Scientist: The target is a phosphohistidine phosphatase from Gammaproteobacteria.

Target sequence: MVGKYTVKLKFAFCLQVLSLIALSTSQQSLAQEQLTLFLVRHAEKVDQSQESALTELGELRARAIAEILESEPVNHIYSTPFNRTMLTAKPAADFHQLTVTEYDGNTLHEFAEQLRQLEGVALIVGHSNTTPILVNHLVGTDFLSLDESIYDRVYVVTIDSEGIARLEMRFTVPRTR

Starting minibinder: MSLDDIRVVLFNKKGVPGATVSYDGKEYVYMLFNDSVEAEDEELAEKINEVRKTSKTIDEFIERLKKALFEFLKQ

The predicted pose of the binder on its target:
Amino acid sequence: MVGKYTVKLKFAFCLQVLSLIALSTSQQSLAQEQLTLFLVRHAEKVDQSQESALTELGELRARAIAEILESEPVNHIYSTPFNRTMLTAKPAADFHQLTVTEYDGNTLHEFAEQLRQLEGVALIVGHSNTTPILVNHLVGTDFLSLDESIYDRVYVVTIDSEGIARLEMRFTVPRTR
Amino acid sequence: MSLDDIRVVLFNKKGVPGATVSYDGKEYVYMLFNDSVEAEDEELAEKINEVRKTSKTIDEFIERLKKALFEFLKQ
């Protein structure tokens, strides 16, 4: 018993130290990622106008997006120039003390190339039709628009130092589907 | 086994799109050429090609990839 525990303790201590080093290396590895993009559609809107505000649910969703990003070293926030997209970006922009940079939803290929030149972590707010197209340009896919009832998707695109793009899906709460 | 335990990562390698679908530490990697899917594990390739050609949204594609692996592993 004692010898068994002594060997386990020494091995566990070495593993614990290696685990702490791995945690530091993992944090440094996350900082070594060239670019992480969080792409979302704007939150729920009151009406169809360019000046539309968010619904009460949309305001909650904008805060949920910001909550996902609280632990991220966000250094860029982009939005199309619509009130609904700007309001969706605002809680994250306020938290990270960033200004929101506008982009043109009609030149998404060019914008994707601009994004690839960034380093760090960015939030990109767009629309049900433009956000999937932007993801397509980043990852090299050819998918169509989101259904207009879907608001909870967070497209997470990472681009490593070799330029390999990877897409994984996350979700805000409450789910829309 | 649950669909939530299946992870999907879409990627692009040197201009060729691909998908990694994984469960319990095992990865199934598929290269998504225009007319074919190529993989070291061919058992799902035909199904993945059908899913790729018939999915309209990124969301649908990811969900159907998860379901395809789920049904394959249940066999």

All structures and outcomes here are computed, with no affinities measured.

What does V9→A/D59→E do to the binder?

Colleague: Computed binding goes down sharply, and no reliable pose emerges. V9 originally rests against target R166, while helix residue D59 forms a salt bridge with target R153 and a hydrogen bond with Y155. Alanine offers less surface and glutamate holds its charge farther out, so either could be responsible.

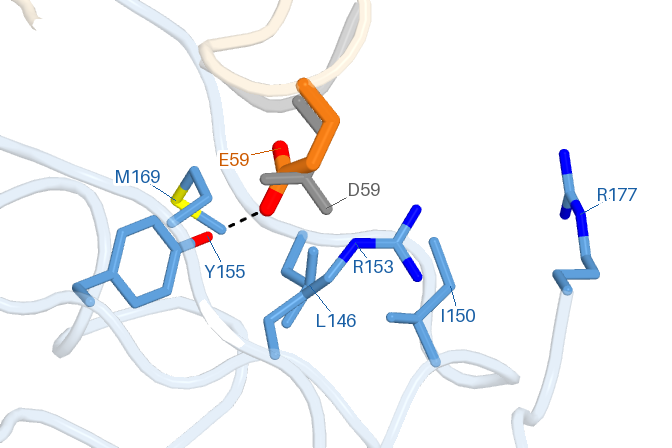
D59→E near target R153 and Y155, with the old side chain gray, the new one orange and target residues blue. These views use one predicted model apiece and draw its polar contacts as dashes; a bond that most other predictions lack is treated as absent in the text.

Scientist: And L10→Q/N12→T, in the binder's first strand?

Colleague: That comes out far behind in the prediction, again without a dependable pose. L10 and N12 pair backbone to backbone with target L167 and A165. Leucine also lies against L167, and asparagine hydrogen-bonds to the target's V139 backbone. Glutamine may be too polar there, or threonine too short.

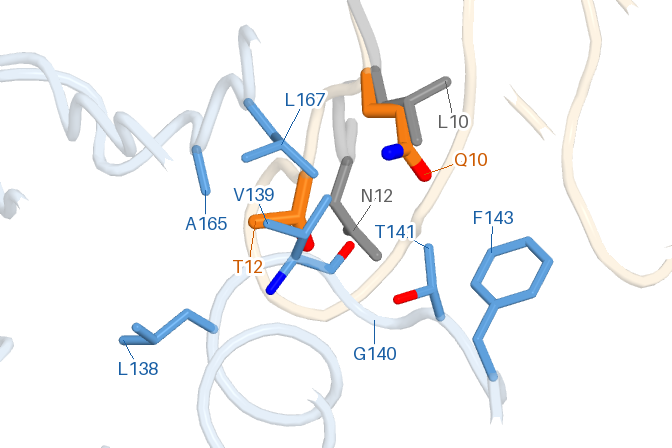
L10→Q/N12→T laid onto the earlier pose, near target V139, A165 and L167.

Scientist: What about T57→M/D59→W?

Colleague: It comes out behind in the prediction. In a shifted pose, loop residue M57 reaches target L146 and D147, and W59 lies against I150 and R153. The added contact may not repay the loss of aspartate's salt bridge and hydrogen bond.

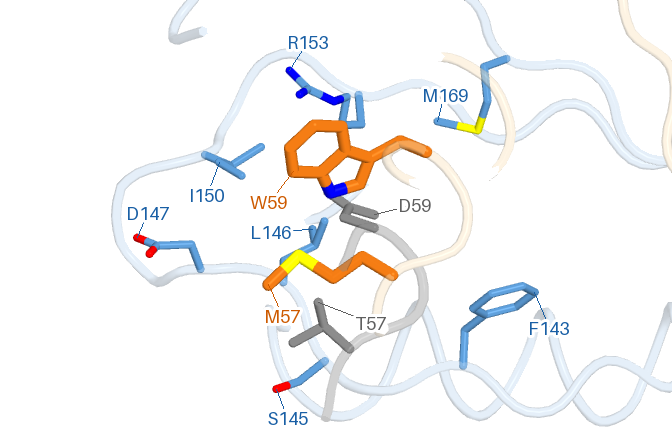
T57→M/D59→W near target L146, D147, I150 and R153.

Scientist: How does F11→M/K14→N fare?

Colleague: Computed binding goes up, making this the running best. M11 leans on target R166 as phenylalanine did, and loop position 14 has no lasting target contact either way. The pose shifts, and binder T57 settles against target L144. Flexible methionine may fit better along the arginine, but neither change is tested alone.

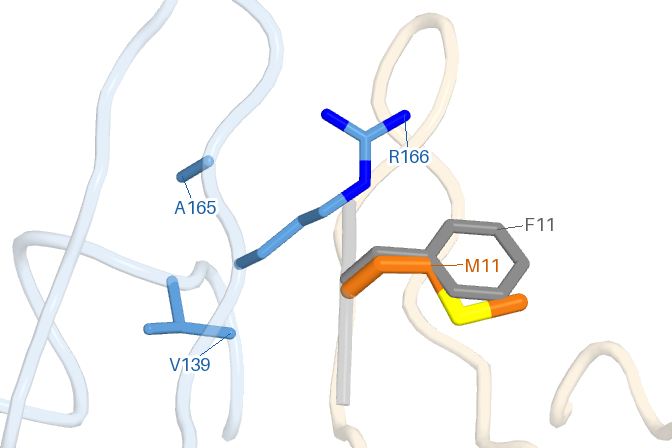
F11→M near target V139, A165 and R166.

Scientist: What happens with L10→I/N12→I on that background?

Colleague: Predicted binding drops steeply. Both isoleucines keep the backbone pairing, but I12 has no amide to donate to target V139. The pose moves, and binder D59 loses its hydrogen bond to target Y155. New contacts from binder Y30 and F33 apparently don't compensate.

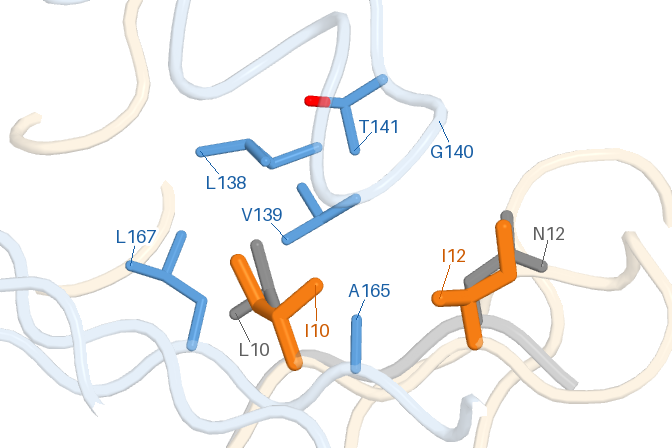
L10→I/N12→I near target V139, A165 and L167, with the old binder laid onto the new pose.

Scientist: And S55→Q/I58→F?

Colleague: This mutant falls far behind the running best in the prediction. Loop residue Q55 gains contact with target L144. In the helix, I58 sits against target P132, V135, F143 and Y155, and phenylalanine adds N136 and L167. Yet binder D59 loses its bond to Y155, so the ring may be displacing a useful neighbor.

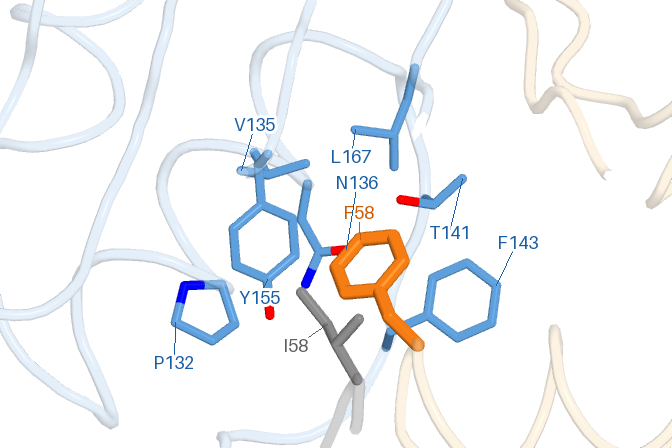
I58→F among target P132, V135, N136, F143, Y155 and L167.

Scientist: How about the loop changes D4→I/K56→W?

Colleague: Computed binding goes down a long way. D4 only grazes target R175, and I4 has no stable contact. W56 keeps lysine's backbone bond and packing with target L144, although binder T57 slips off that leucine. These small differences don't explain so large a drop.

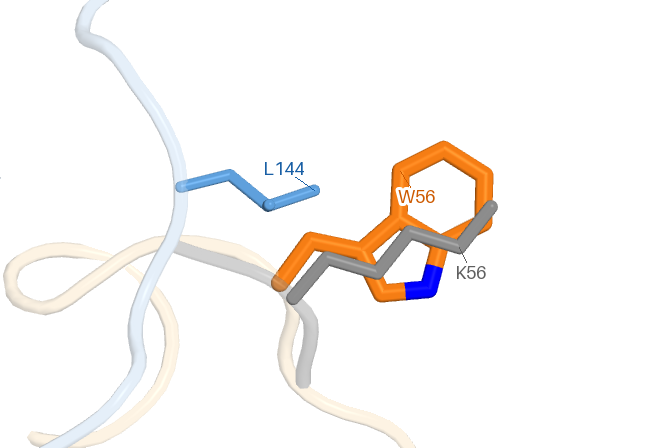
K56→W beside target L144.

Scientist: What does F33→S/D59→K give?

Colleague: A large fall in predicted binding, with no trustworthy pose. Serine removes a loop ring that rests on target F143. Lysine puts a positive charge where aspartate paired with target R153, so repulsion could contribute too.

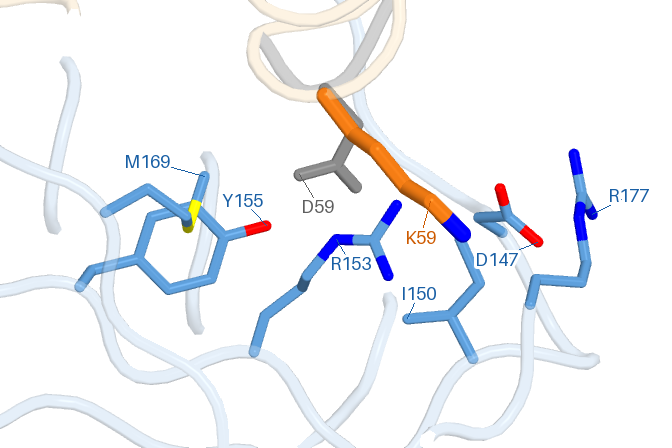
D59→K laid onto the earlier pose, near target R153 and Y155.

Scientist: And M11→E/T57→D?

Colleague: The prediction puts it far behind. E11 forms a salt bridge with target R166, but D57 leaves target L144. As the pose shifts, binder K56 loses its backbone bond to L144, I58 leaves V135, and D59 releases Y155. The new charge pair seems to count for less than those losses.

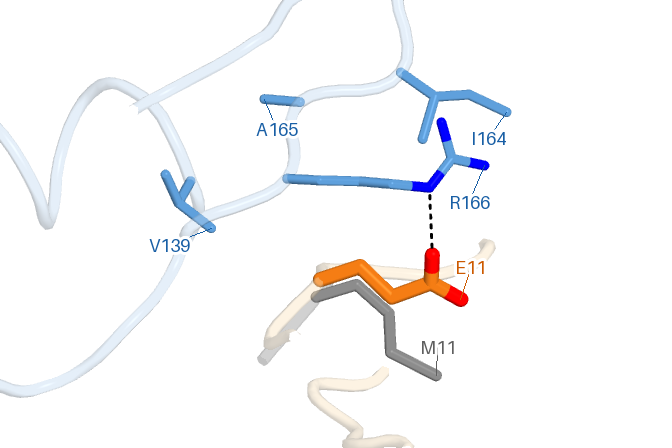
M11→E near target R166, with the old binder laid onto the new pose.

Scientist: Where does L10→Y/N12→D land?

Colleague: Far behind in the prediction. Y10 keeps the backbone bond to target L167, but its ring rests on T141 instead. D12 loses the hydrogen bonds to target V139 and A165, and binder T57 leaves L144 in the shifted pose. Aspartate resembles asparagine in shape but lacks its donor group, which may matter here.

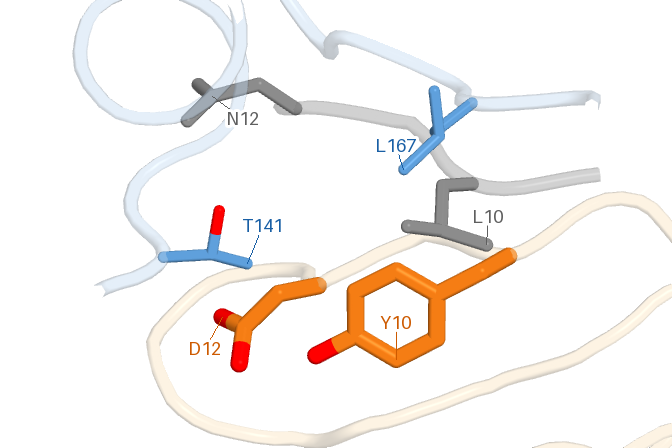
L10→Y/N12→D with target T141 and L167, the old binder laid onto the new pose.

Scientist: What about N12→M/K56→D?

Colleague: Computed binding goes down heavily. D56 preserves the contacts with target L144, despite reversing the charge. M12 still touches target V139 and pairs with A165, but the hydrogen bond to V139 disappears. That is the visible loss, though the charge could also matter.

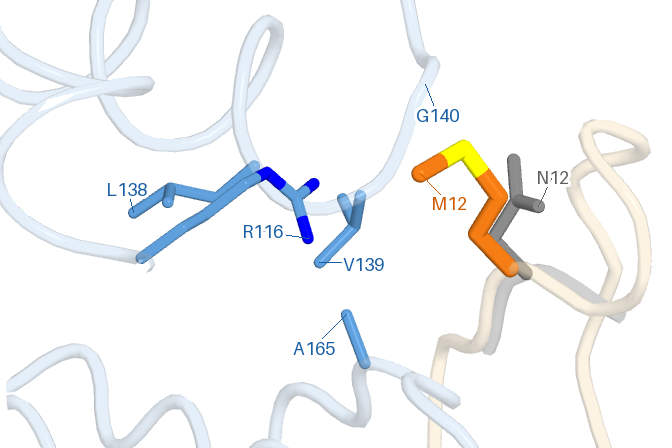
N12→M near target V139 and A165.

Scientist: And N12→L/P17→E?

Colleague: It also trails by a wide margin in the prediction. The pose shifts, and E17, in the second strand, meets target G140, which proline only brushes. L12 retains the packing and backbone pairing but cannot hydrogen-bond to target V139. This again suggests that nonpolar contact is no substitute for the amide.

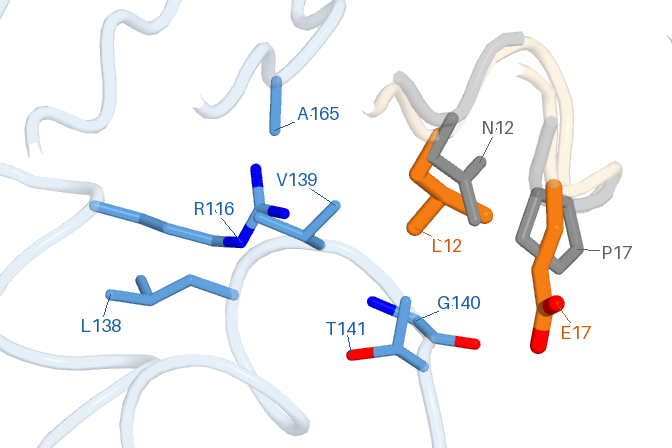
N12→L/P17→E near target V139, G140, T141 and A165.

Scientist: How does I58→S/F72→Y do?

Colleague: It comes out ahead in the prediction and becomes the running best, in a different pose. S58 gives up isoleucine's contacts with target P132, V135 and Y155, keeps F143, and hydrogen-bonds to D142 through both backbone and side chain. Helix position 72 stays clear of the target. A small polar residue plausibly suits the new arrangement, but the credit belongs to the pair.

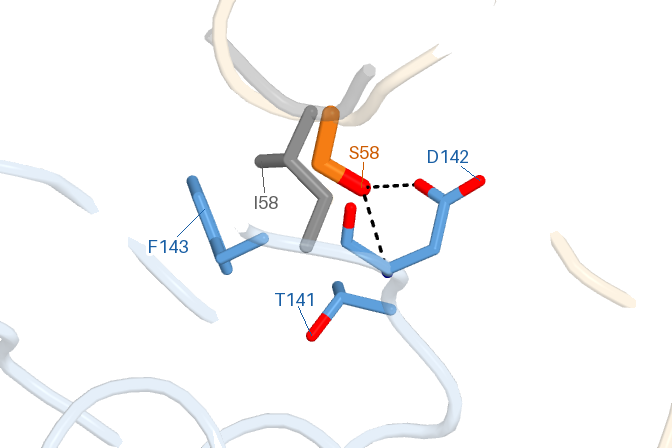
I58→S near target T141, D142 and F143, with the old binder laid onto the new pose.

Scientist: From there, what about L10→M/R52→L?

Colleague: Computed binding goes down markedly. M10 keeps target L167 and adds T141. In the first helix, R52 touches and hydrogen-bonds to target Y5, and leucine does neither. The pose shifts, binder V37 and E38 come off target K8, and S58 loses its backbone pairing with D142. Losing arginine may loosen this region, though methionine could share the blame.

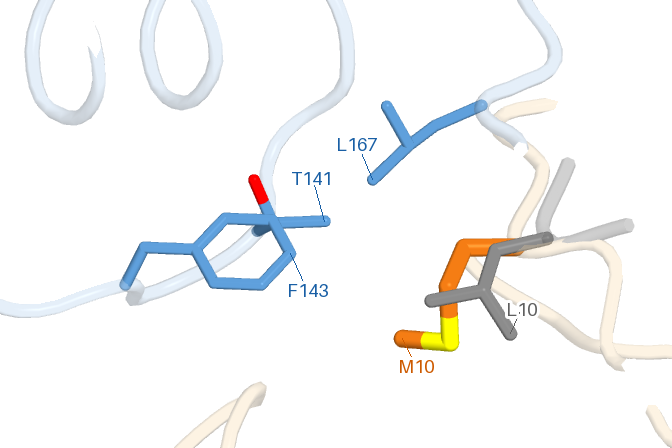
L10→M near target T141, F143 and L167.

Scientist: And L10→D/D35→F?

Colleague: That mutant finishes far behind in the prediction, with no credible pose. Aspartate puts a charge where leucine meets hydrophobic target L167, which is probably costly. Loop residue D35 bonds to target T6 through its backbone, so any harm from phenylalanine is harder to explain.

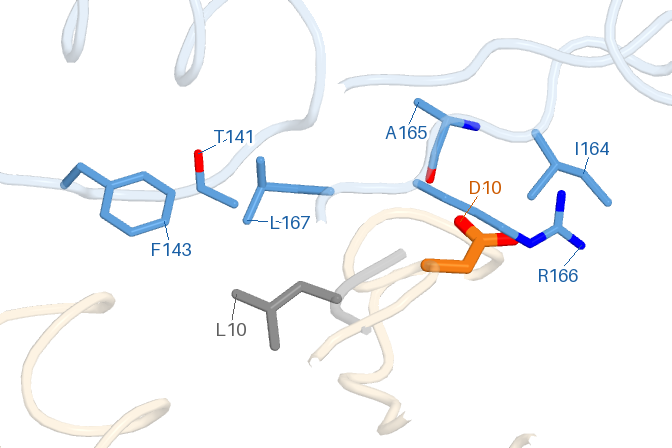
L10→D laid onto the earlier pose, near target T141, F143 and L167.

Scientist: Which design is best overall?

Colleague: The one carrying F11→M/K14→N/I58→S/F72→Y. Its predicted binding is far above the start's, and its modelled interface is confident.

Final sequence: MSLDDIRVVLMNKNGVPGATVSYDGKEYVYMLFNDSVEAEDEELAEKINEVRKTSKTSDEFIERLKKALFEYLKQ

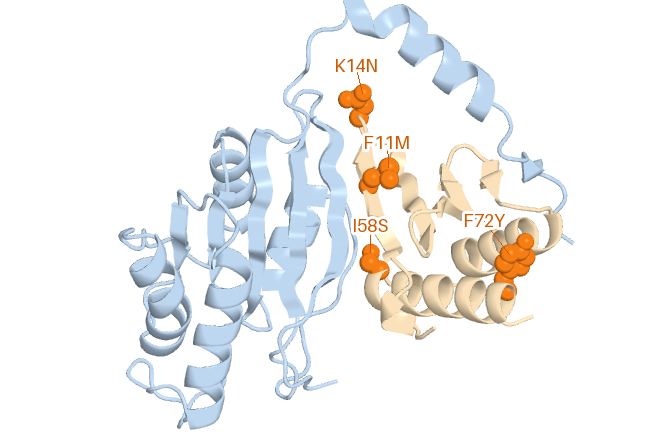
The final complex, with the target pale blue, the binder pale orange and side chains that differ from the start as orange spheres.

Scientist: So what does this target want from a binder?

Colleague: The predictions favor a strand paired with target A165 and L167. On it, they favor leucine at 10 against L167, asparagine at 12 bonding to V139, uncharged V9 and M11 along R166, and R7 forming a salt bridge with E168.

In the final pose, they also favor small, polar S58 at target D142, with binder T57, D59 and I62 around F143 and L144. Binder D35, V37 and A39 make backbone bonds along target T6 to K8, while R52 holds Y5 and E27 pairs with K10.

The predictions argue against replacing L10 or N12, putting large rings at 58 or 59, making 59 positive, or trading established hydrogen bonds for extra packing. Every mutant combines changes, so these preferences for individual positions remain inferences.